A nanobody against a STAS domain protein from Alicyclobacillaceae

The surface covered by this nanobody lay toward the C-terminal end of its target, a STAS domain-containing protein from Alicyclobacillaceae. There a strand edge and a loop met helices rich in acidic side chains, with aromatic and aliphatic residues among them. All structures were computed, and every effect reported here rests on a prediction model's assessment of the interface, with nothing measured.

Target sequence: MSLSVQVTQASPQSAVVKVEGEVDIFTVDHLLAAIEKCNAKTIVLNCEGLVFIDSTGIGLLLRKMVELKEQGINVTFDSVPEPIDAILDEMGIYEILDELNGR

Starting nanobody: QVQLVESVGGLVQPGDSLRLSCAASGPTDLIRHMAWFRQVPGKEREFVSHIKFSGSTNYADSVEGRFTISRDSAKRTVYLQMNTLAPEDTAAYYCAASFSYKKPDYPLSGYDSWGQGTLVTVSS

The predicted pose of the binder on its target:
Amino acid sequence: MSLSVQVTQASPQSAVVKVEGEVDIFTVDHLLAAIEKCNAKTIVLNCEGLVFIDSTGIGLLLRKMVELKEQGINVTFDSVPEPIDAILDEMGIYEILDELNGR
Amino acid sequence: QVQLVESVGGLVQPGDSLRLSCAASGPTDLIRHMAWFRQVPGKEREFVSHIKFSGSTNYADSVEGRFTISRDSAKRTVYLQMNTLAPEDTAAYYCAASFSYKKPDYPLSGYDSWGQGTLVTVSS
């Protein structure tokens, strides 16, 4: 339904993007735009307020993360709520993220 | 480098409670799992409790119902509340952190950072 995104510059090289609401095909571009506008080498997605994410939303987010990694920009998930954690784990997303980080 | 520092343990009586803390410093946004382990001299280090960055918890059978792992809202400190302590709980307690998104399958090899350990002695 709706998505709220708040960006905080934690240091010259680090930003936190606070995500609240739902990430899907209708909202994900708002999140991607916020991530792209960060002037940082490390971007932490604070997912404490995330209540829904579907396969389309996560797929587009992952593609952006790969593109940014190639540019030396690391995007990470933090504070993932248990229901979302279960979805991401079941979908195999965590294995993909670990492989992206060389693990 | 992520560094982990455990609180001072102690000497307690059977039936007492004790709360350990583990403060993380450095690039703590890398931490996705935190755990407590313990080691009795002459034995292998054993799993005690684990918390995912999502908040999910898990416990060894020997401590379930007596011990509780938790963390503060800033997620820079993890705690182990130990209730109904018995002499068999006497051990060095270690805090550990993993940077992987997947939960570590076997506890020792899956952790990237370890505290120095803190001694808990439950007298007989």

Residues are numbered sequentially along each chain, without an antibody numbering scheme. Every swap was made in the binder, and each design was built from, and compared with, the best design so far.

The first design carried S56H/Y101L. In CDR2, S56 had only grazed the target's E82. In CDR3, Y101 had lain against the target's F77, Y94, L97 and D98, with hydrogen bonds to the F77 backbone and, through its own backbone, to D98. The design ranked far worse, and the model could not place it with confidence. Leucine lacks tyrosine's ring and hydroxyl, a plausible cause, although the histidine may have contributed.

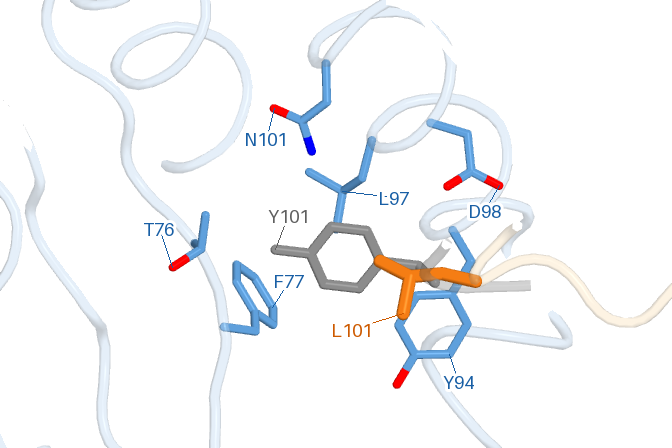
Y101L beside target F77, Y94, L97 and D98, with the old side chain gray, the new one orange and target residues blue. These views use one predicted model apiece and draw its polar contacts as dashes; a bond that most other predictions lack is treated as absent in the text.

Next came S54W/K102N. S54 had rested against the target's D85, while K102 lay along Y94 and E95 and formed salt bridges to D89 and E95. This ranked far worse. The pose shifted as the tryptophan settled against the target's F77, V80 and Y94, and the binder's F53 lost V80 and Y94. N102 formed no salt bridges. Either the displacement or the missing charge could have been responsible.

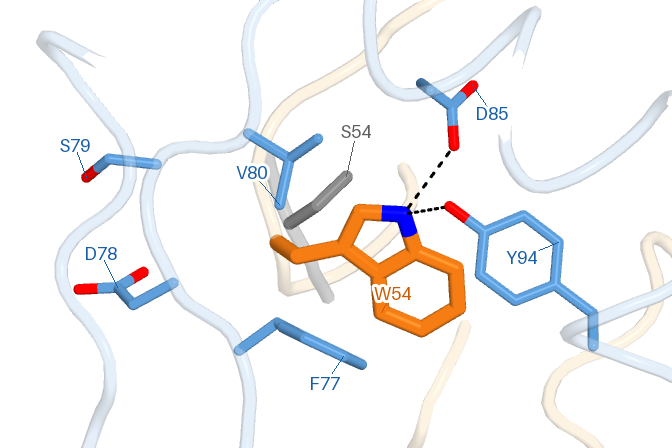
S54W with target F77, V80, D85 and Y94.

S54Y changed only the serine beside the target's D85, and it ranked worse. The tyrosine reached the target's D78, V80 and Y94, but binder F53 again lost V80 and Y94, and framework K75 lost its hydrogen bond to target S79. The new ring appeared to take over a surface that its neighbor already served.

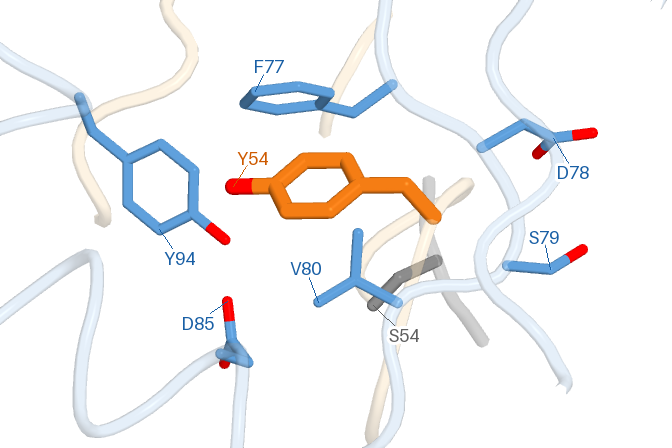
S54Y with target D78, V80, D85 and Y94.

S54R put a positive charge in place of that same serine next to target D85. The ranking fell. Arginine made a salt bridge with D85 and lay against the target's F77, V80 and Y94, again at the expense of the binder's F53 and K75 contacts. A complementary charge apparently did not compensate for the extra bulk.

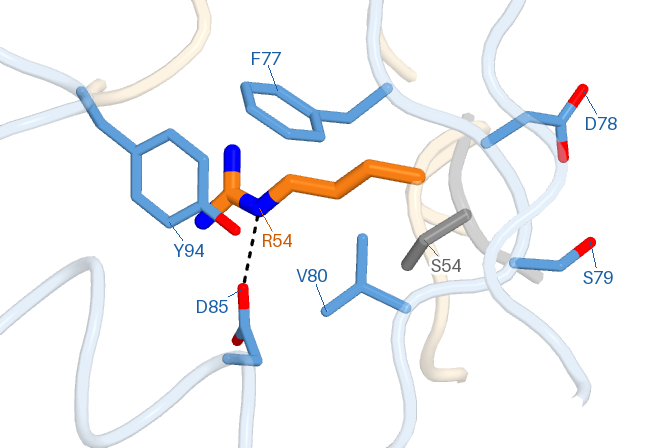
S54R with target F77, V80, D85 and Y94.

K52Y/S54R replaced both the lysine that formed a salt bridge with target D85 and the serine beside it. The result ranked far worse. Y52 hydrogen-bonded to D85 and R54 supplied a salt bridge to it, but the binder's S100 lost its bond to target R103, and K102 lost target D89. The drop exceeded that of S54R alone, suggesting that lysine suited position 52 better, at least in this setting.

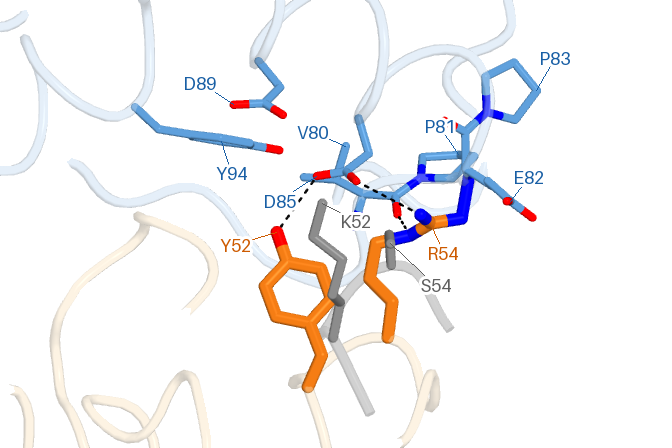
K52Y/S54R with target V80, E82, D85 and D89.

K102N/D112Y altered CDR3, where K102 had paired with the target's D89 and E95, and D112 with its R103. It ranked far worse and yielded no reliable pose. Each swap removed a charge complementary to the target, a likely explanation, though their shares could not be separated.

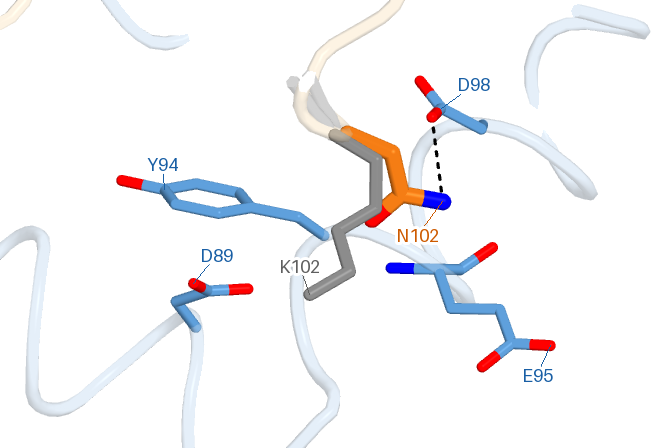
K102N with target D89, Y94, E95 and D98.

Y101I, on its own, replaced the tyrosine seated among the target's F77, Y94, L97 and D98. It too ranked far worse, with no dependable placement. Isoleucine is hydrophobic but short and branched, and it cannot offer a side-chain hydrogen bond to the F77 backbone. Greasiness alone seemed insufficient here.

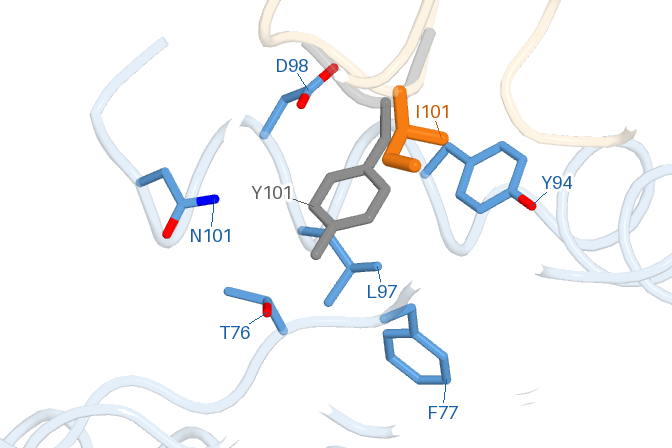
Y101I with target F77, Y94, L97 and D98.

F53E/Y101R exchanged aromatic residues for charged ones: F53 had covered the target's V80 and Y94, and Y101 the adjoining patch around F77 and L97. The design ranked far worse, and its position on the target was uncertain. Burying charges against these largely nonpolar surfaces would be costly, and either swap might have sufficed.

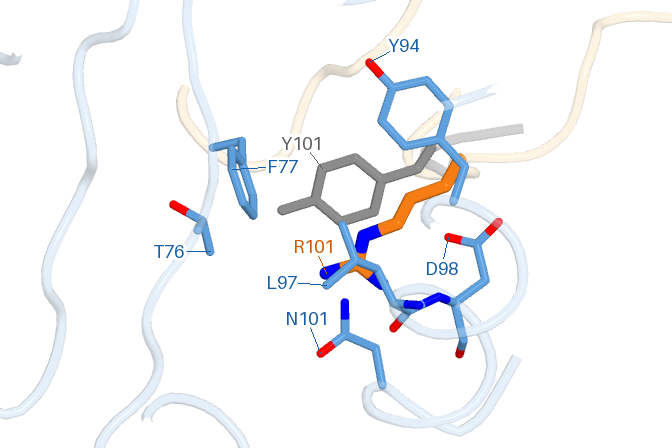
Y101R with target F77, Y94, L97 and D98.

In CDR1, R32K replaced an arginine that only brushed the target's T76 and F77. This ranked better and became the best design so far. The lysine hydrogen-bonded to T76 and to the F77 backbone, and binder Y101 gained a hydrogen bond to T76 as well. With the charge unchanged, the gain probably came from a slimmer tip that fitted the strand edge more closely.

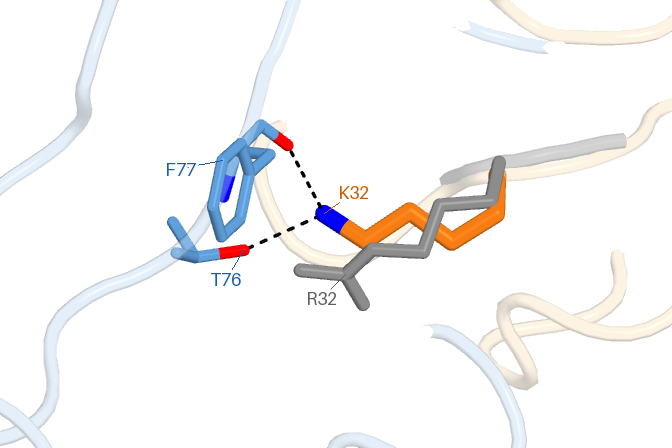
R32K with target T76 and F77.

Y101N was tried on that background, where the tyrosine bonded to target T76 and the F77 backbone while lying against Y94, L97 and D98. It ranked far worse, and no convincing complex emerged. Asparagine can form hydrogen bonds, but it presumably lacked the reach and nonpolar area to fill the site.

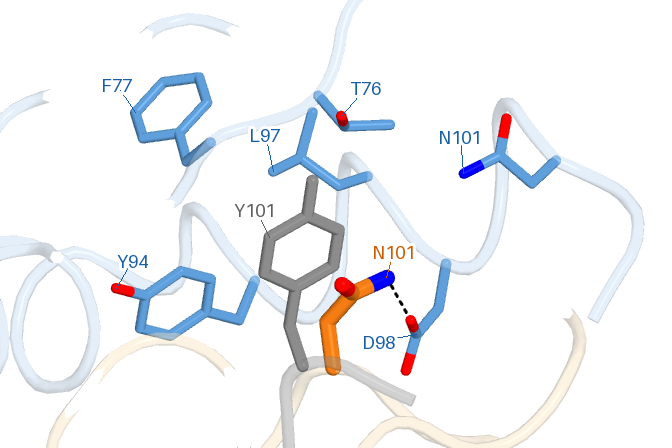
Y101N with target T76, F77, Y94, L97 and D98.

S56R lengthened the serine that had scarcely reached the target's E82. The design ranked better, and the swap was kept alongside R32K. Arginine lay against E82, although no salt bridge was seen. A long, positive side chain plausibly suited this acidic margin of the site.

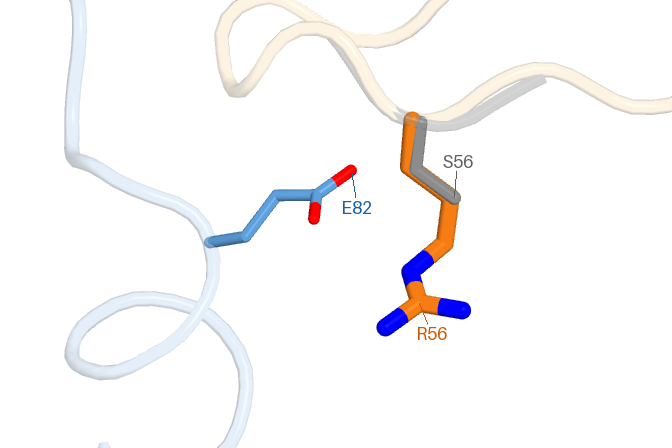
S56R with target E82.

Y101I was then repeated with K32 and R56 present, again removing the tyrosine that bonded to target T76 and F77. It ranked far worse. The isoleucine still touched the target's Y94, L97 and D98, but lost T76 and F77. The pose shifted, and binder K32 also let go of T76. This suggested that the tyrosine helped hold the binder against the strand edge.

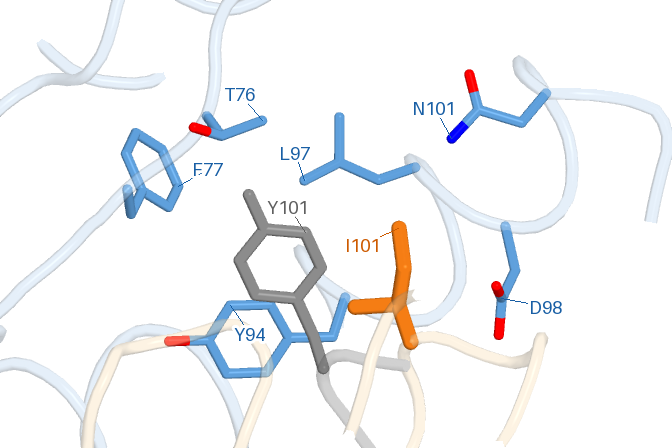
Y101I with target T76, F77, Y94, L97 and D98.

F53Y added a hydroxyl to a ring that by now touched the target's F77, D78, V80 and Y94. The ranking stayed about the same, so phenylalanine remained. Tyrosine kept F77, D78 and V80 and met Y94 through a hydrogen bond. The shared ring seemed to do the work, with no net benefit from the hydroxyl.

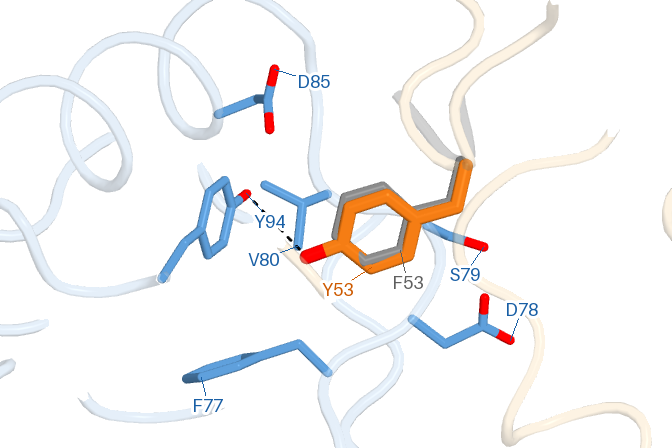
F53Y with target F77, D78, V80 and Y94.

S54Y was also revisited, now that the serine rested against both E82 and D85 of the target. It ranked worse. This time the tyrosine turned toward the target's E48, S79 and P81, leaving the serine's partners behind. As before, the ring found room elsewhere, which suggested that a small residue fitted the original spot better.

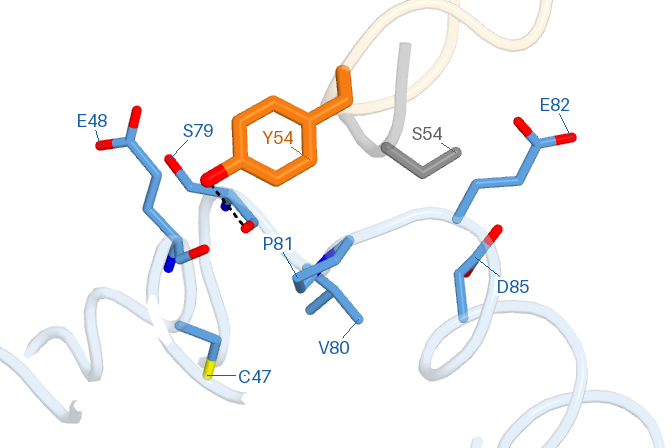
S54Y with target E48, S79, P81, E82 and D85.

F99M/Y101L combined a swap at F99, which only skimmed target R103, with replacement of the tyrosine bonded to target T76 and F77. The pair ranked worse. Methionine stayed just as peripheral, while leucine kept contact with the target's F77, Y94 and L97 but lacked the hydroxyl's hydrogen bonds. Their loss was the likelier cause, although F99M was never tested alone.

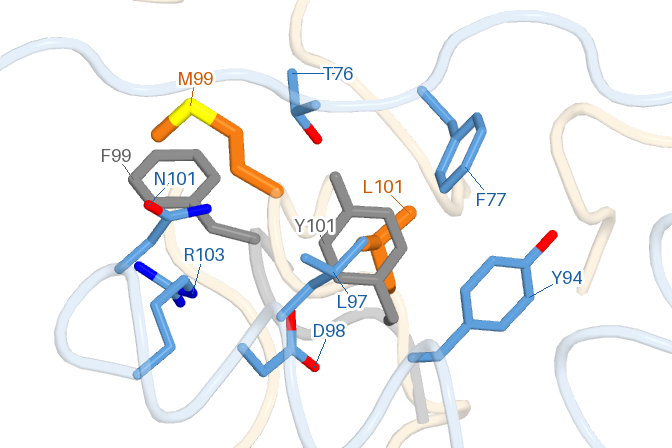
F99M/Y101L with target T76, F77, Y94, L97 and R103.

F53L/S54N changed neighbors in CDR2: the ring against the target's F77, D78, V80 and Y94, and the serine against its E82 and D85. This design ranked far worse. Leucine made only glancing contact, asparagine touched P81 and hydrogen-bonded to E82, and binder K32 lost its bond to the F77 backbone. Uncovering V80 and Y94 probably mattered, though the asparagine could have shared the blame.

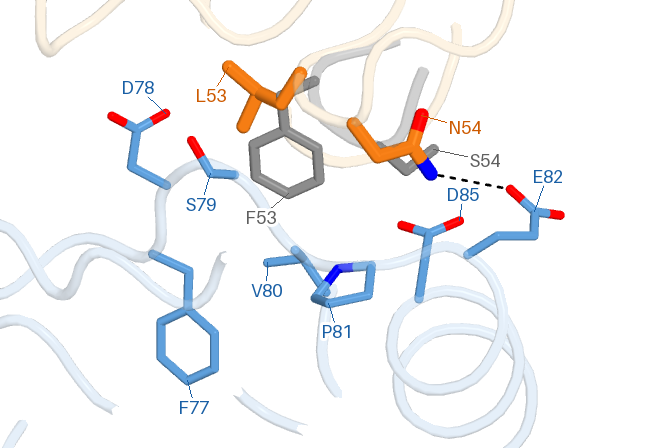
F53L/S54N with target F77, D78, V80, P81, E82 and D85.

D29Y/S109D altered CDR1 and CDR3. D29 had touched the target's V44 while sitting near the like charge of D78, and S109 had no consistent contact. The design ranked better, and both swaps were carried forward. Y29 lay across the target's T42 and V44, while D109 still had no stable partner. Relief of repulsion and fuller coverage of the strands were the likely reasons, but neither swap was isolated.

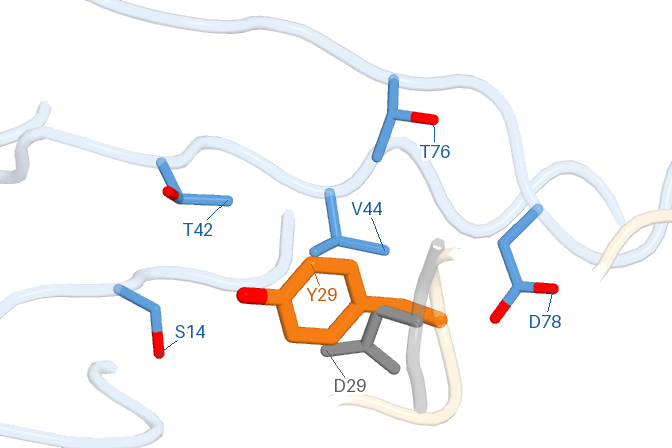
D29Y with target T42, V44 and D78.

Y29K/S100N replaced that tyrosine on the target's T42 and V44, together with the serine hydrogen-bonded to its R103. It ranked far worse. Lysine kept V44 and formed a salt bridge with D78, but it gave up T42, and binder F53 lost D78. Asparagine preserved the bond to R103. These modest changes did not readily explain so large a drop.

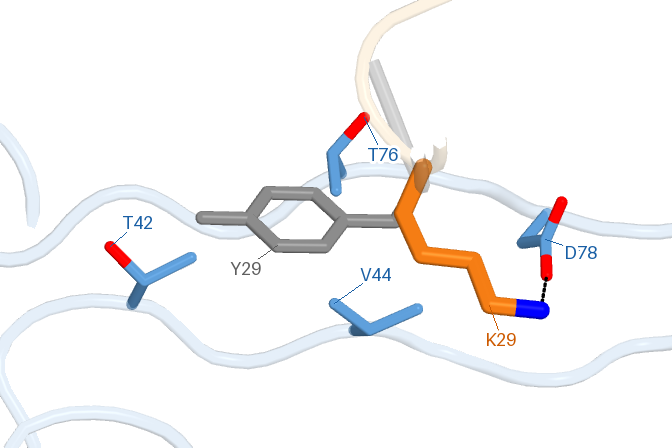
Y29K with target T42, V44 and D78.

The best design overall carried D29Y/R32K/S56R/S109D. It ranked far better than the start, and its interface was predicted with confidence.

Final nanobody: QVQLVESVGGLVQPGDSLRLSCAASGPTYLIKHMAWFRQVPGKEREFVSHIKFSGRTNYADSVEGRFTISRDSAKRTVYLQMNTLAPEDTAAYYCAASFSYKKPDYPLDGYDSWGQGTLVTVSS

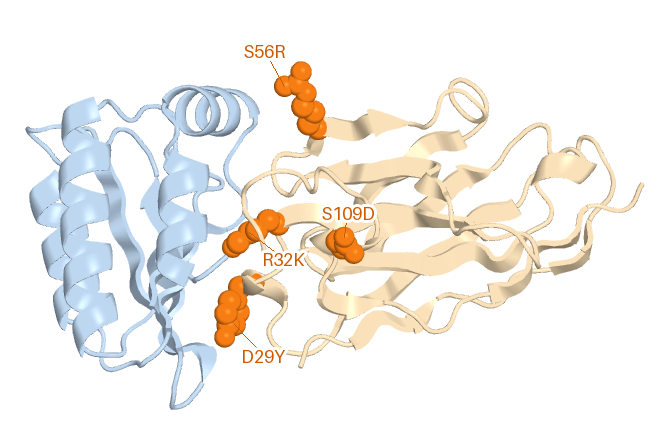
The final complex, with the target pale blue, the binder pale orange and the side chains that differ from the start as orange spheres.

Above all, the predictions favored a binder with tyrosine at 101, its ring against the target's F77, Y94, L97 and D98 and its hydroxyl toward T76 and the F77 backbone. Every design that replaced it ranked lower. Beside it they favored an aromatic ring at binder position 53, either phenylalanine or tyrosine, over target V80 and Y94. Lysine at 32 suited the strand edge, and the best design laid tyrosine at 29 across target T42 and V44.

Around this core, the favored binder kept K52 paired with target D85, a small serine at 54, and S100 and D112 facing target R103. It also kept K102 along target Y94 and E95, and paired framework R76 with target D78. Arginine at 56 improved the ranking, though neither its contact with E82 nor the earlier salt bridges of K102 stood out in the final model. The predictions argued against bulk at 54 and against giving up the ring at 101, and, less directly, against losing the ring at 53 or the charges at 52, 102 and 112. On this acidic surface, an added salt bridge did not guarantee a better ranking when it came at the cost of existing contacts.